The target is a ModE family transcriptional regulator from a Bacteroidota bacterium.

Target sequence: MKRKEIRFRCWVDVDGERFFGPGPAQLLRLIEETGSISRAAQAMGMSYRKAWDIVDNVNTRGSKPFVIAQKGGQRGGGAQLTETGKKALVAYEKLAGKIEKIVRVEKALLKLI

Starting binder sequence: SNGSFFIRADFEEALREYAEELGPPAAAERLEELLRISKGDEAAQKRLHRRFLEELKKVDANEDDDDWF

Here is the predicted structure of the unmutated complex.
Amino acid sequence: MKRKEIRFRCWVDVDGERFFGPGPAQLLRLIEETGSISRAAQAMGMSYRKAWDIVDNVNTRGSKPFVIAQKGGQRGGGAQLTETGKKALVAYEKLAGKIEKIVRVEKALLKLI
Amino acid sequence: SNGSFFIRADFEEALREYAEELGPPAAAERLEELLRISKGDEAAQKRLHRRFLEELKKVDANEDDDDWF
Repeated sequence: MKRKEIRFRCWVDVDGERFFGPGPAQLLRLIEETGSISRAAQAMGMSYRKAWDIVDNVNTRGSKPFVIAQKGGQRGGGAQLTETGKKALVAYEKLAGKIEKIVRVEKALLKLI
Repeated sequence: SNGSFFIRADFEEALREYAEELGPPAAAERLEELLRISKGDEAAQKRLHRRFLEELKKVDANEDDDDWF
């Protein structure tokens, strides 16, 4: 018995350059959950350097910063999403969810393989 | 300016995570000591963070943008 599954990726380009896709979205979700860029990176097996580069990219190329330092945290601060960052993450997750539902019921291709 | 963002707690955690990969013994301890004595000197800490990122670039040179986009 073959198990068949359609997979997809979607992302946003800004000025013809990749800006926001599955990796950055997962990283921001984990930052929201953990309060830490370093721990978010560890949870998805990403290096700290790459996680920092992603955060720097969305913060500088977006309309407003997505991630800021959290003042008064338990260890002298942490990371948190801005309101813009939270809204962008939710909007992306909703878009991905809609596409996933479309993809999940697609049968024509799978019937031919 | 843009690209100077960092968070000290995350930096300290990353230093501990990469301690054995930063080269000679005690390299991570040295960076932690420099971070400690630069407390209250944000410019010095940003320079230490930039140095750390450059060292990590040597260790994970095979990781590229396509792997995590």

All structures and binding effects described here are computed predictions, and none has been measured.

Is predicted binding to the target diminished in the binder's L53D variant?

Result: Yes, greatly, compared with the baseline (the best design so far, here the starting one). Binder L53, on the third helix, lies against target Y48, R49 and W52, and with aspartate the complex cannot be modelled with confidence. Although the target arginine offers an opposite charge, a short, charged side chain is probably a poor substitute for leucine against two aromatic rings.

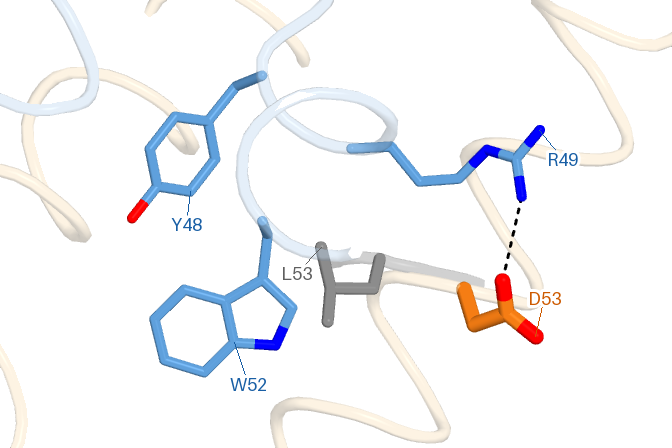
L53D beside target Y48, R49 and W52, with the old side chain gray, the new one orange and target residues blue. The close-ups each come from a single predicted structure, whose polar contacts are dashed; only those that persist from model to model count as bonds in the text.

Assess whether N2D, F11Y and L56Y together damage predicted binding.

Result: They do; it suffers badly, and no reliable placement emerges. In the baseline, binder N2 and F11 only graze the target, while L56 rests on target Y48 and R49. A tyrosine ring might crowd that spot, but the edits' effects cannot be separated.

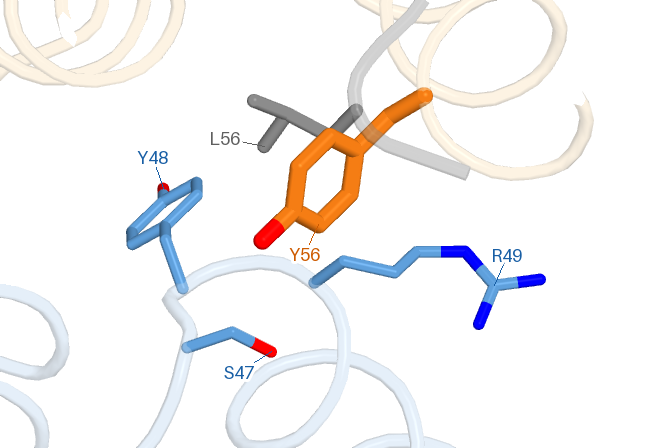
L56Y with target S47, Y48 and R49.

Determine whether predicted binding rises after E13R, A14Q and K57P.

Result: No, it falls sharply, leaving the binder's position uncertain. Binder E13, on the first helix, forms a salt bridge with target R39 and a hydrogen bond with Q42, so arginine would replace attraction with repulsion. Glutamine adds bulk where binder A14 meets target Y48, and proline may disrupt the third helix where K57 touches target R49. Any of these could contribute.

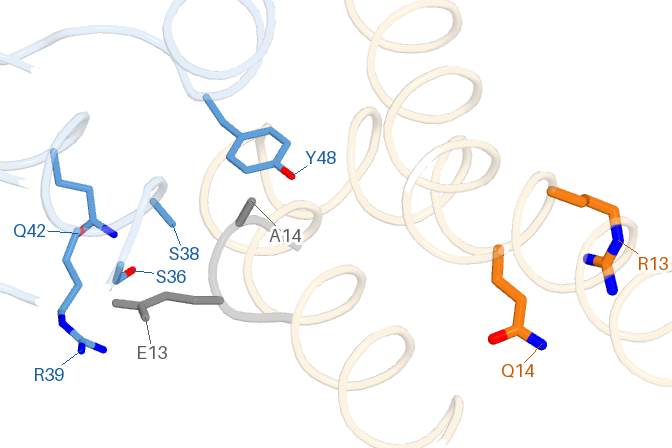
E13R and A14Q, laid onto the baseline pose, near target S38, R39, Q42 and Y48.

In which direction do L53E and K57L push predicted binding?

Result: Steeply downward, with no trustworthy arrangement of the complex. Both original binder residues touch target R49, and L53 also covers Y48 and W52. A second acid at position 53 fits the idea that this patch disfavors negative charge, though K57L may share the blame.

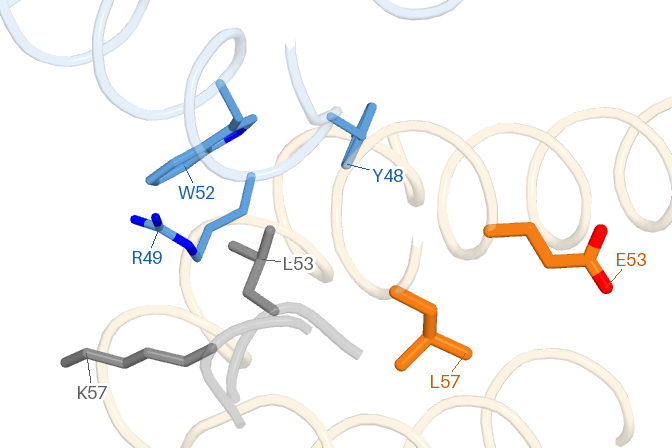
L53E and K57L, laid onto the baseline pose, with target Y48, R49 and W52.

Give me a call on A14K with D66H: keep, cut, or indifferent?

Result: Cut; predicted binding worsens. Binder K14 still touches target Y48, as alanine does. In the binder's tail, H66 loses the aspartate's salt bridge to target R18, although neighboring D67 picks one up. Binder E13 also loses its packing against target S38 and R39, perhaps because the long lysine shifts the first helix.

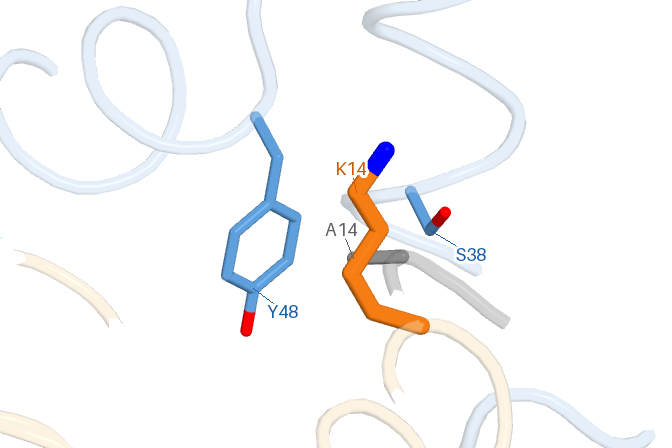
A14K near target S38 and Y48.

Is predicted binding diminished in the Y18F, K57F variant?

Result: Yes, severely, and the model cannot settle on a placement. Binder Y18 lies against target S47 and Y48 and hydrogen-bonds to the Y48 backbone, which a phenylalanine side chain cannot do. K57F also puts a rigid ring where a flexible lysine meets target R49. Either edit might be responsible.

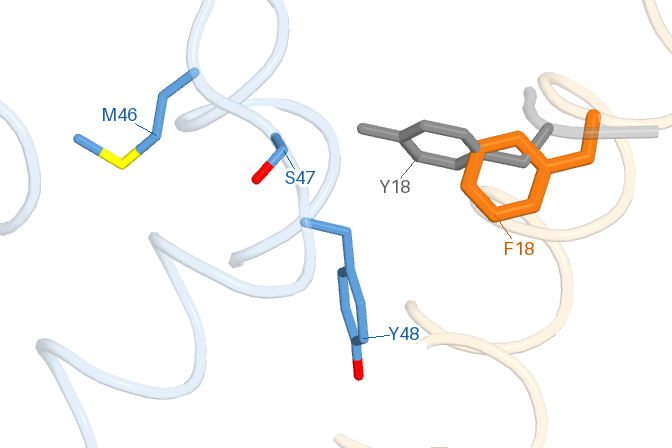
Y18F, laid onto the baseline pose, beside target M46, S47 and Y48.

Assess whether D10N, F52W and F69Y damage predicted binding.

Result: They do, heavily, and the bound arrangement becomes doubtful. Binder D10 hydrogen-bonds to target S36 and the I37 backbone, and asparagine removes its charge. Binder F52 touches target Y48, while the terminal F69 nestles among target W11, R18 through G21, and P24. Larger rings may fit these sites poorly, but three regions change at once.

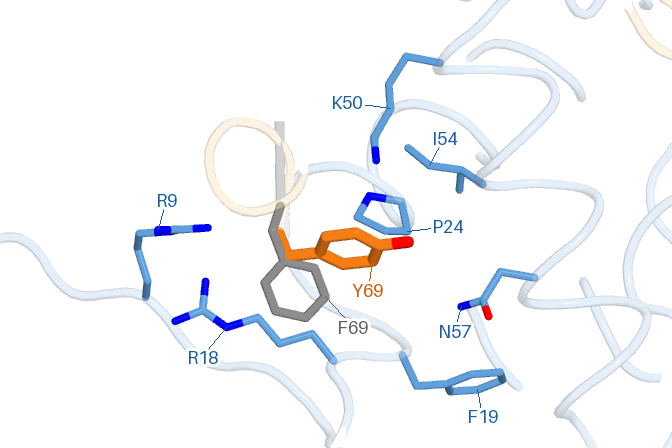
F69Y with target R9, R18, F19, P24 and K50.

Determine whether predicted binding rises after F5Y, I7F and D65E.

Result: No, it stays about flat, and the baseline is retained. The binder's opening loop rearranges: F7 takes over target I37, V55, V67 and I68, previously covered by F5, while Y5 moves to target N59, T60 and P65. In the tail, E65 only brushes target K50, losing the aspartate's salt bridge. Keeping a ring on the hydrophobic patch may explain the tolerance.

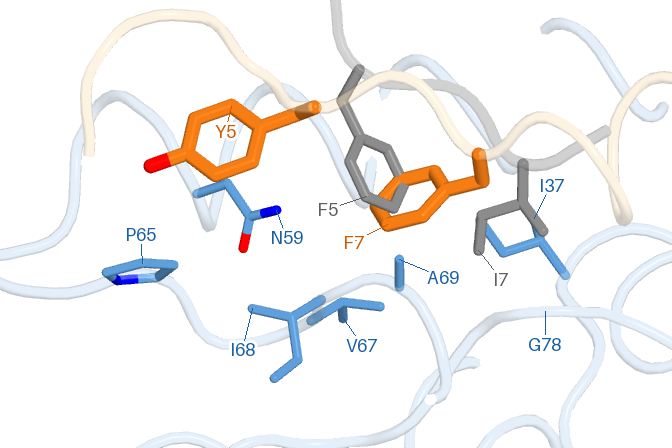
I7F and F5Y among target I37, N59, P65, V67, I68 and A69.

In which direction do A14L and L56M push predicted binding?

Result: Downward, and the variant's placement is unreliable. Binder A14 and L56 both touch target Y48, with L56 also reaching R49. Both replacements are hydrophobic, so shape is a likelier problem than polarity. Every variant that enlarges A14 loses ground, though always with other edits present.

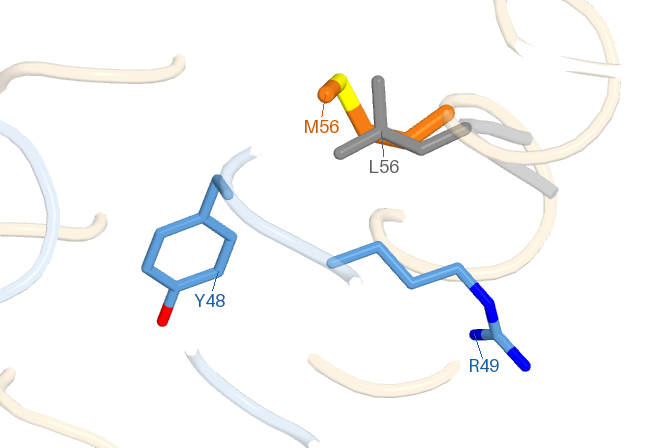
L56M beside target Y48 and R49.

What is the call on F6L with F52Y: keep, cut, or indifferent?

Result: Cut; predicted binding is far worse, with no dependable model of the complex. Binder F6 makes only glancing contact with target W52, and F52 leans on target Y48. These modest contacts do not explain so large a loss; the rings may also support the binder's own structure.

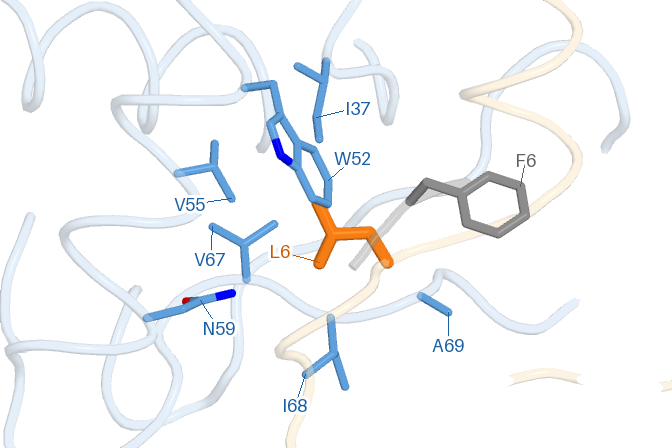
F6L near target I37, W52, V55 and V67.

Is predicted binding diminished in the H49W variant?

Result: Yes, drastically, and the binder can no longer be placed with any certainty. Binder H49, on the third helix, hydrogen-bonds to target Y48 and fits against both Y48 and W52. This lone edit suggests that the space suits a compact polar ring, and that tryptophan is too large or cannot reproduce the bond.

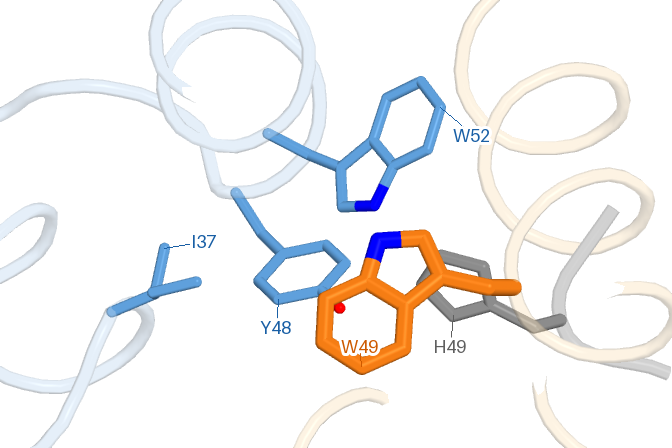
H49W, laid onto the baseline pose, with target I37, Y48 and W52.

Assess whether F5L, K57W and F69R damage predicted binding.

Result: They do; it suffers greatly, and no convincing complex forms in the model. The binder loses rings at both ends: F5 from the patch around target I37 and V67, and F69 from the site around target W11 and F20. Arginine there could also be repelled by target R9 and R18. Tryptophan at position 57 adds bulk beside target R49, so the cause remains open.

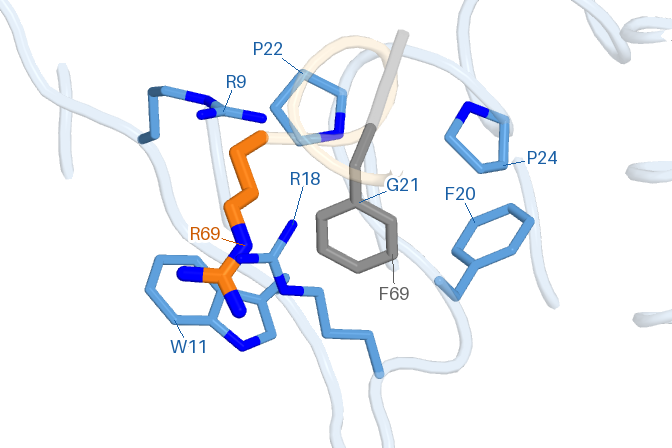
F69R, laid onto the baseline pose, near target R9, W11, R18, F20 and P24.

Determine whether predicted binding rises after I7N.

Result: Yes, it rises, and this variant becomes the baseline. Binder I7 touches target A69, G78 and A79, whereas N7 stays against G78 and hydrogen-bonds to its backbone. Binder F5 takes up target A69 and A79 while leaving V55, and D10 gains a hydrogen bond to target Y48. A glycine-rich loop offers accessible backbone, which plausibly suits a small amide better than isoleucine.

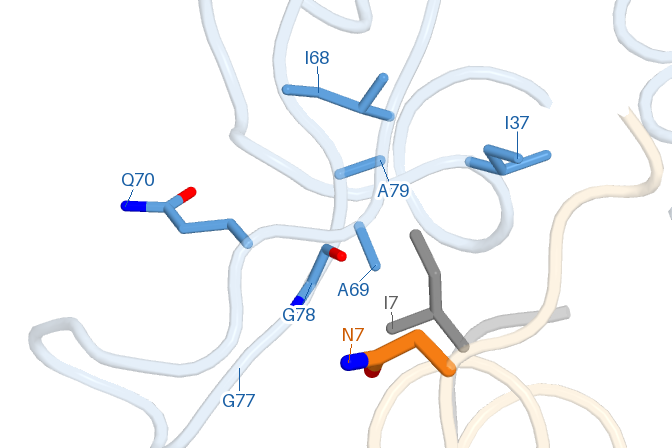
I7N with target A69, Q70, G77, G78 and A79.

In which direction do N2P, F5Y and L22K push predicted binding?

Result: Nowhere much; it stays put, and the edits are not carried forward. Binder Y5 keeps the phenylalanine's contacts and adds a hydrogen bond to the target G78 backbone, but N7 loses its own bond there, so the two may cancel. Binder P2 has no lasting target contact, and K22 only skims target S47.

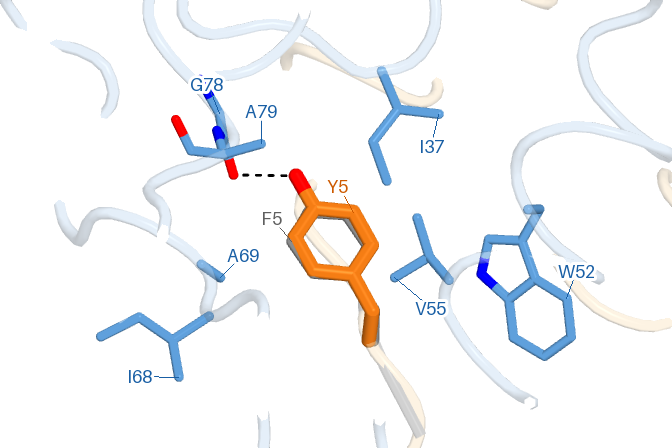
F5Y among target I37, W52, I68, A69, G78 and A79.

Give me a call on F5Y, E17Y and L22K: keep, cut, or indifferent?

Result: Keep; predicted binding improves, and all three enter the baseline. This time binder Y5 shifts toward a target helix, touching W52, V55 and N59 and hydrogen-bonding to D56. Binder S4 gains a backbone hydrogen bond with target A69. On the binder's first helix, Y17 lies against target Q42 as glutamate does, and K22 makes no steady contact. E17Y is a candidate for the gain, since the previous variant shares the other two edits, but that variant also carries N2P and seats Y5 differently.

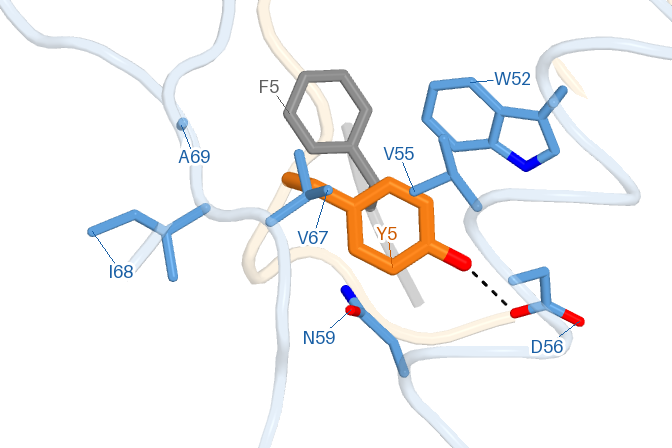
F5Y with target W52, V55, D56, N59, V67 and I68.

Is predicted binding diminished in the Y5F, L53Y variant?

Result: No; it is enhanced, and this becomes the baseline. Binder F5 returns to target I37, A69 and A79, giving up the tyrosine's bond to target D56. Binder Y53 keeps the leucine's contacts with target R49 and W52, leaves Y48, and hydrogen-bonds to target D53. Position 53 evidently accepts an uncharged ring with a polar tip, though neither edit can be credited alone.

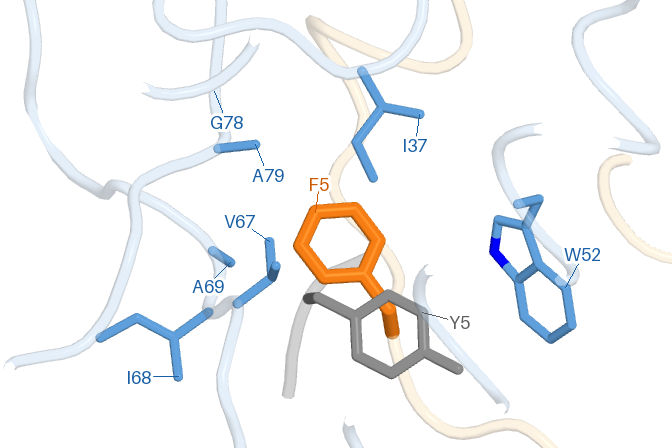
Y5F among target I37, W52, V67, I68, A69 and A79.

Assess whether F5W and Y53W damage predicted binding.

Result: They do; it drops a long way, and the docking becomes uncertain. In the baseline, binder F5 fills the patch at target I37 and V67, and Y53 bonds to target D53. Tryptophan lacks that hydroxyl, and its double ring may be too bulky at either site.

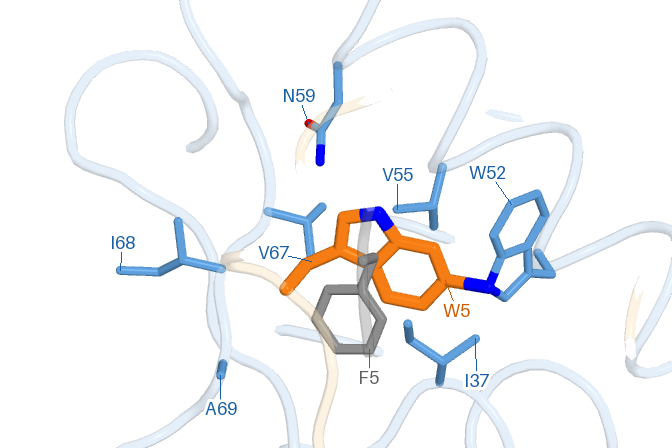
F5W near target I37, W52, V55, V67 and I68.

Determine whether predicted binding rises after E32R and Y53L.

Result: Yes, it rises, and both edits join the baseline. Binder L53 regains target Y48 at the cost of the bond to target D53, and binder S4 now touches target W52. Position 32, on the binder's second helix, has no steady target contact before or after, so any effect there is probably indirect. Since improved variants include both L53Y and its reversal, these comparisons cannot rank leucine against tyrosine.

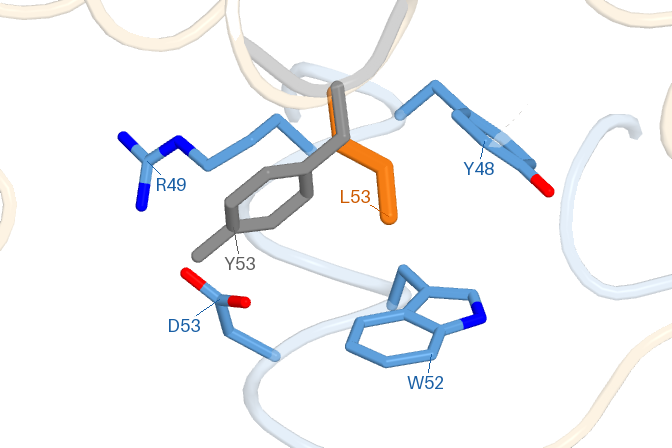
Y53L with target Y48, R49, W52 and D53.

In which direction do N2S and S4Y push predicted binding?

Result: Neither way; it is about unchanged, so the baseline stands. Binder position 2 still has no stable contact, and Y4 touches target W52 just as serine does. The larger ring seems to add little at this end of the loop.

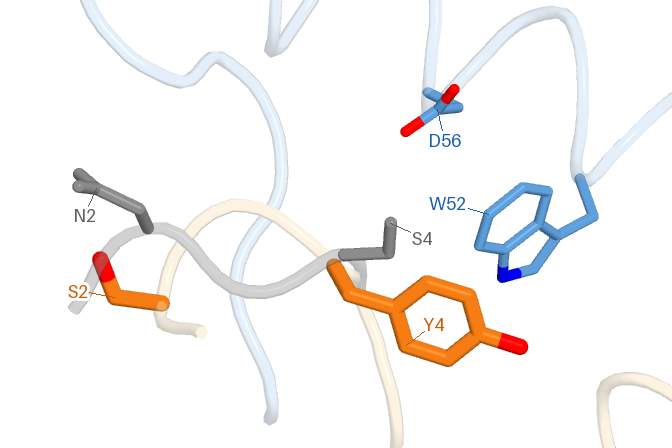
S4Y and N2S near target W52 and D56.

The best design overall is the one reached with E32R and Y53L. It differs from the start by I7N, E17Y, L22K and E32R, has a confidently modelled interface, and is predicted to bind far better.

Final binder sequence: SNGSFFNRADFEEALRYYAEEKGPPAAAERLRELLRISKGDEAAQKRLHRRFLEELKKVDANEDDDDWF

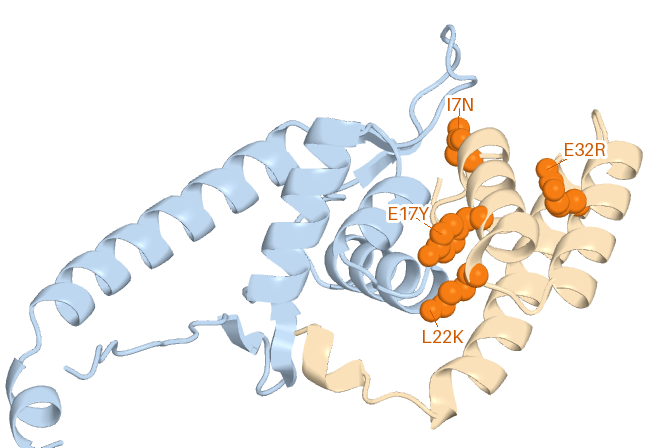
The final complex, with the target pale blue, the binder pale orange and side chains that differ from the start as orange spheres.

The predictions favor a binder that surrounds target Y48, R49 and W52 with well-fitting side chains: histidine at binder position 49, phenylalanine at 52, leucine (or tyrosine) at 53, leucine at 56 and lysine at 57. Binder D60 and D65 supply salt bridges to target R49. On the first helix, the favored design has acids at 10 and 13 for target S36 through R39, a small residue at 14, and tyrosines at 17 and 18 against target Q42 and Y48.

At the binder's ends, the predictions favor phenylalanine or tyrosine at 5 near target V67 and I68, and asparagine at 7, bonding to the backbone of target Q70 and G78. The tail places W68 against target M44 through M46 and K50, and F69 among target W11, F19 and F20.

The clearest things to avoid are aspartate at binder position 53 and tryptophan at 49, each predicted to be very harmful alone. Extra bulk at 14, 52, 56 or 57, arginine at 13 and replacement of F69 also appear unfavorable, although that evidence comes only from combined edits.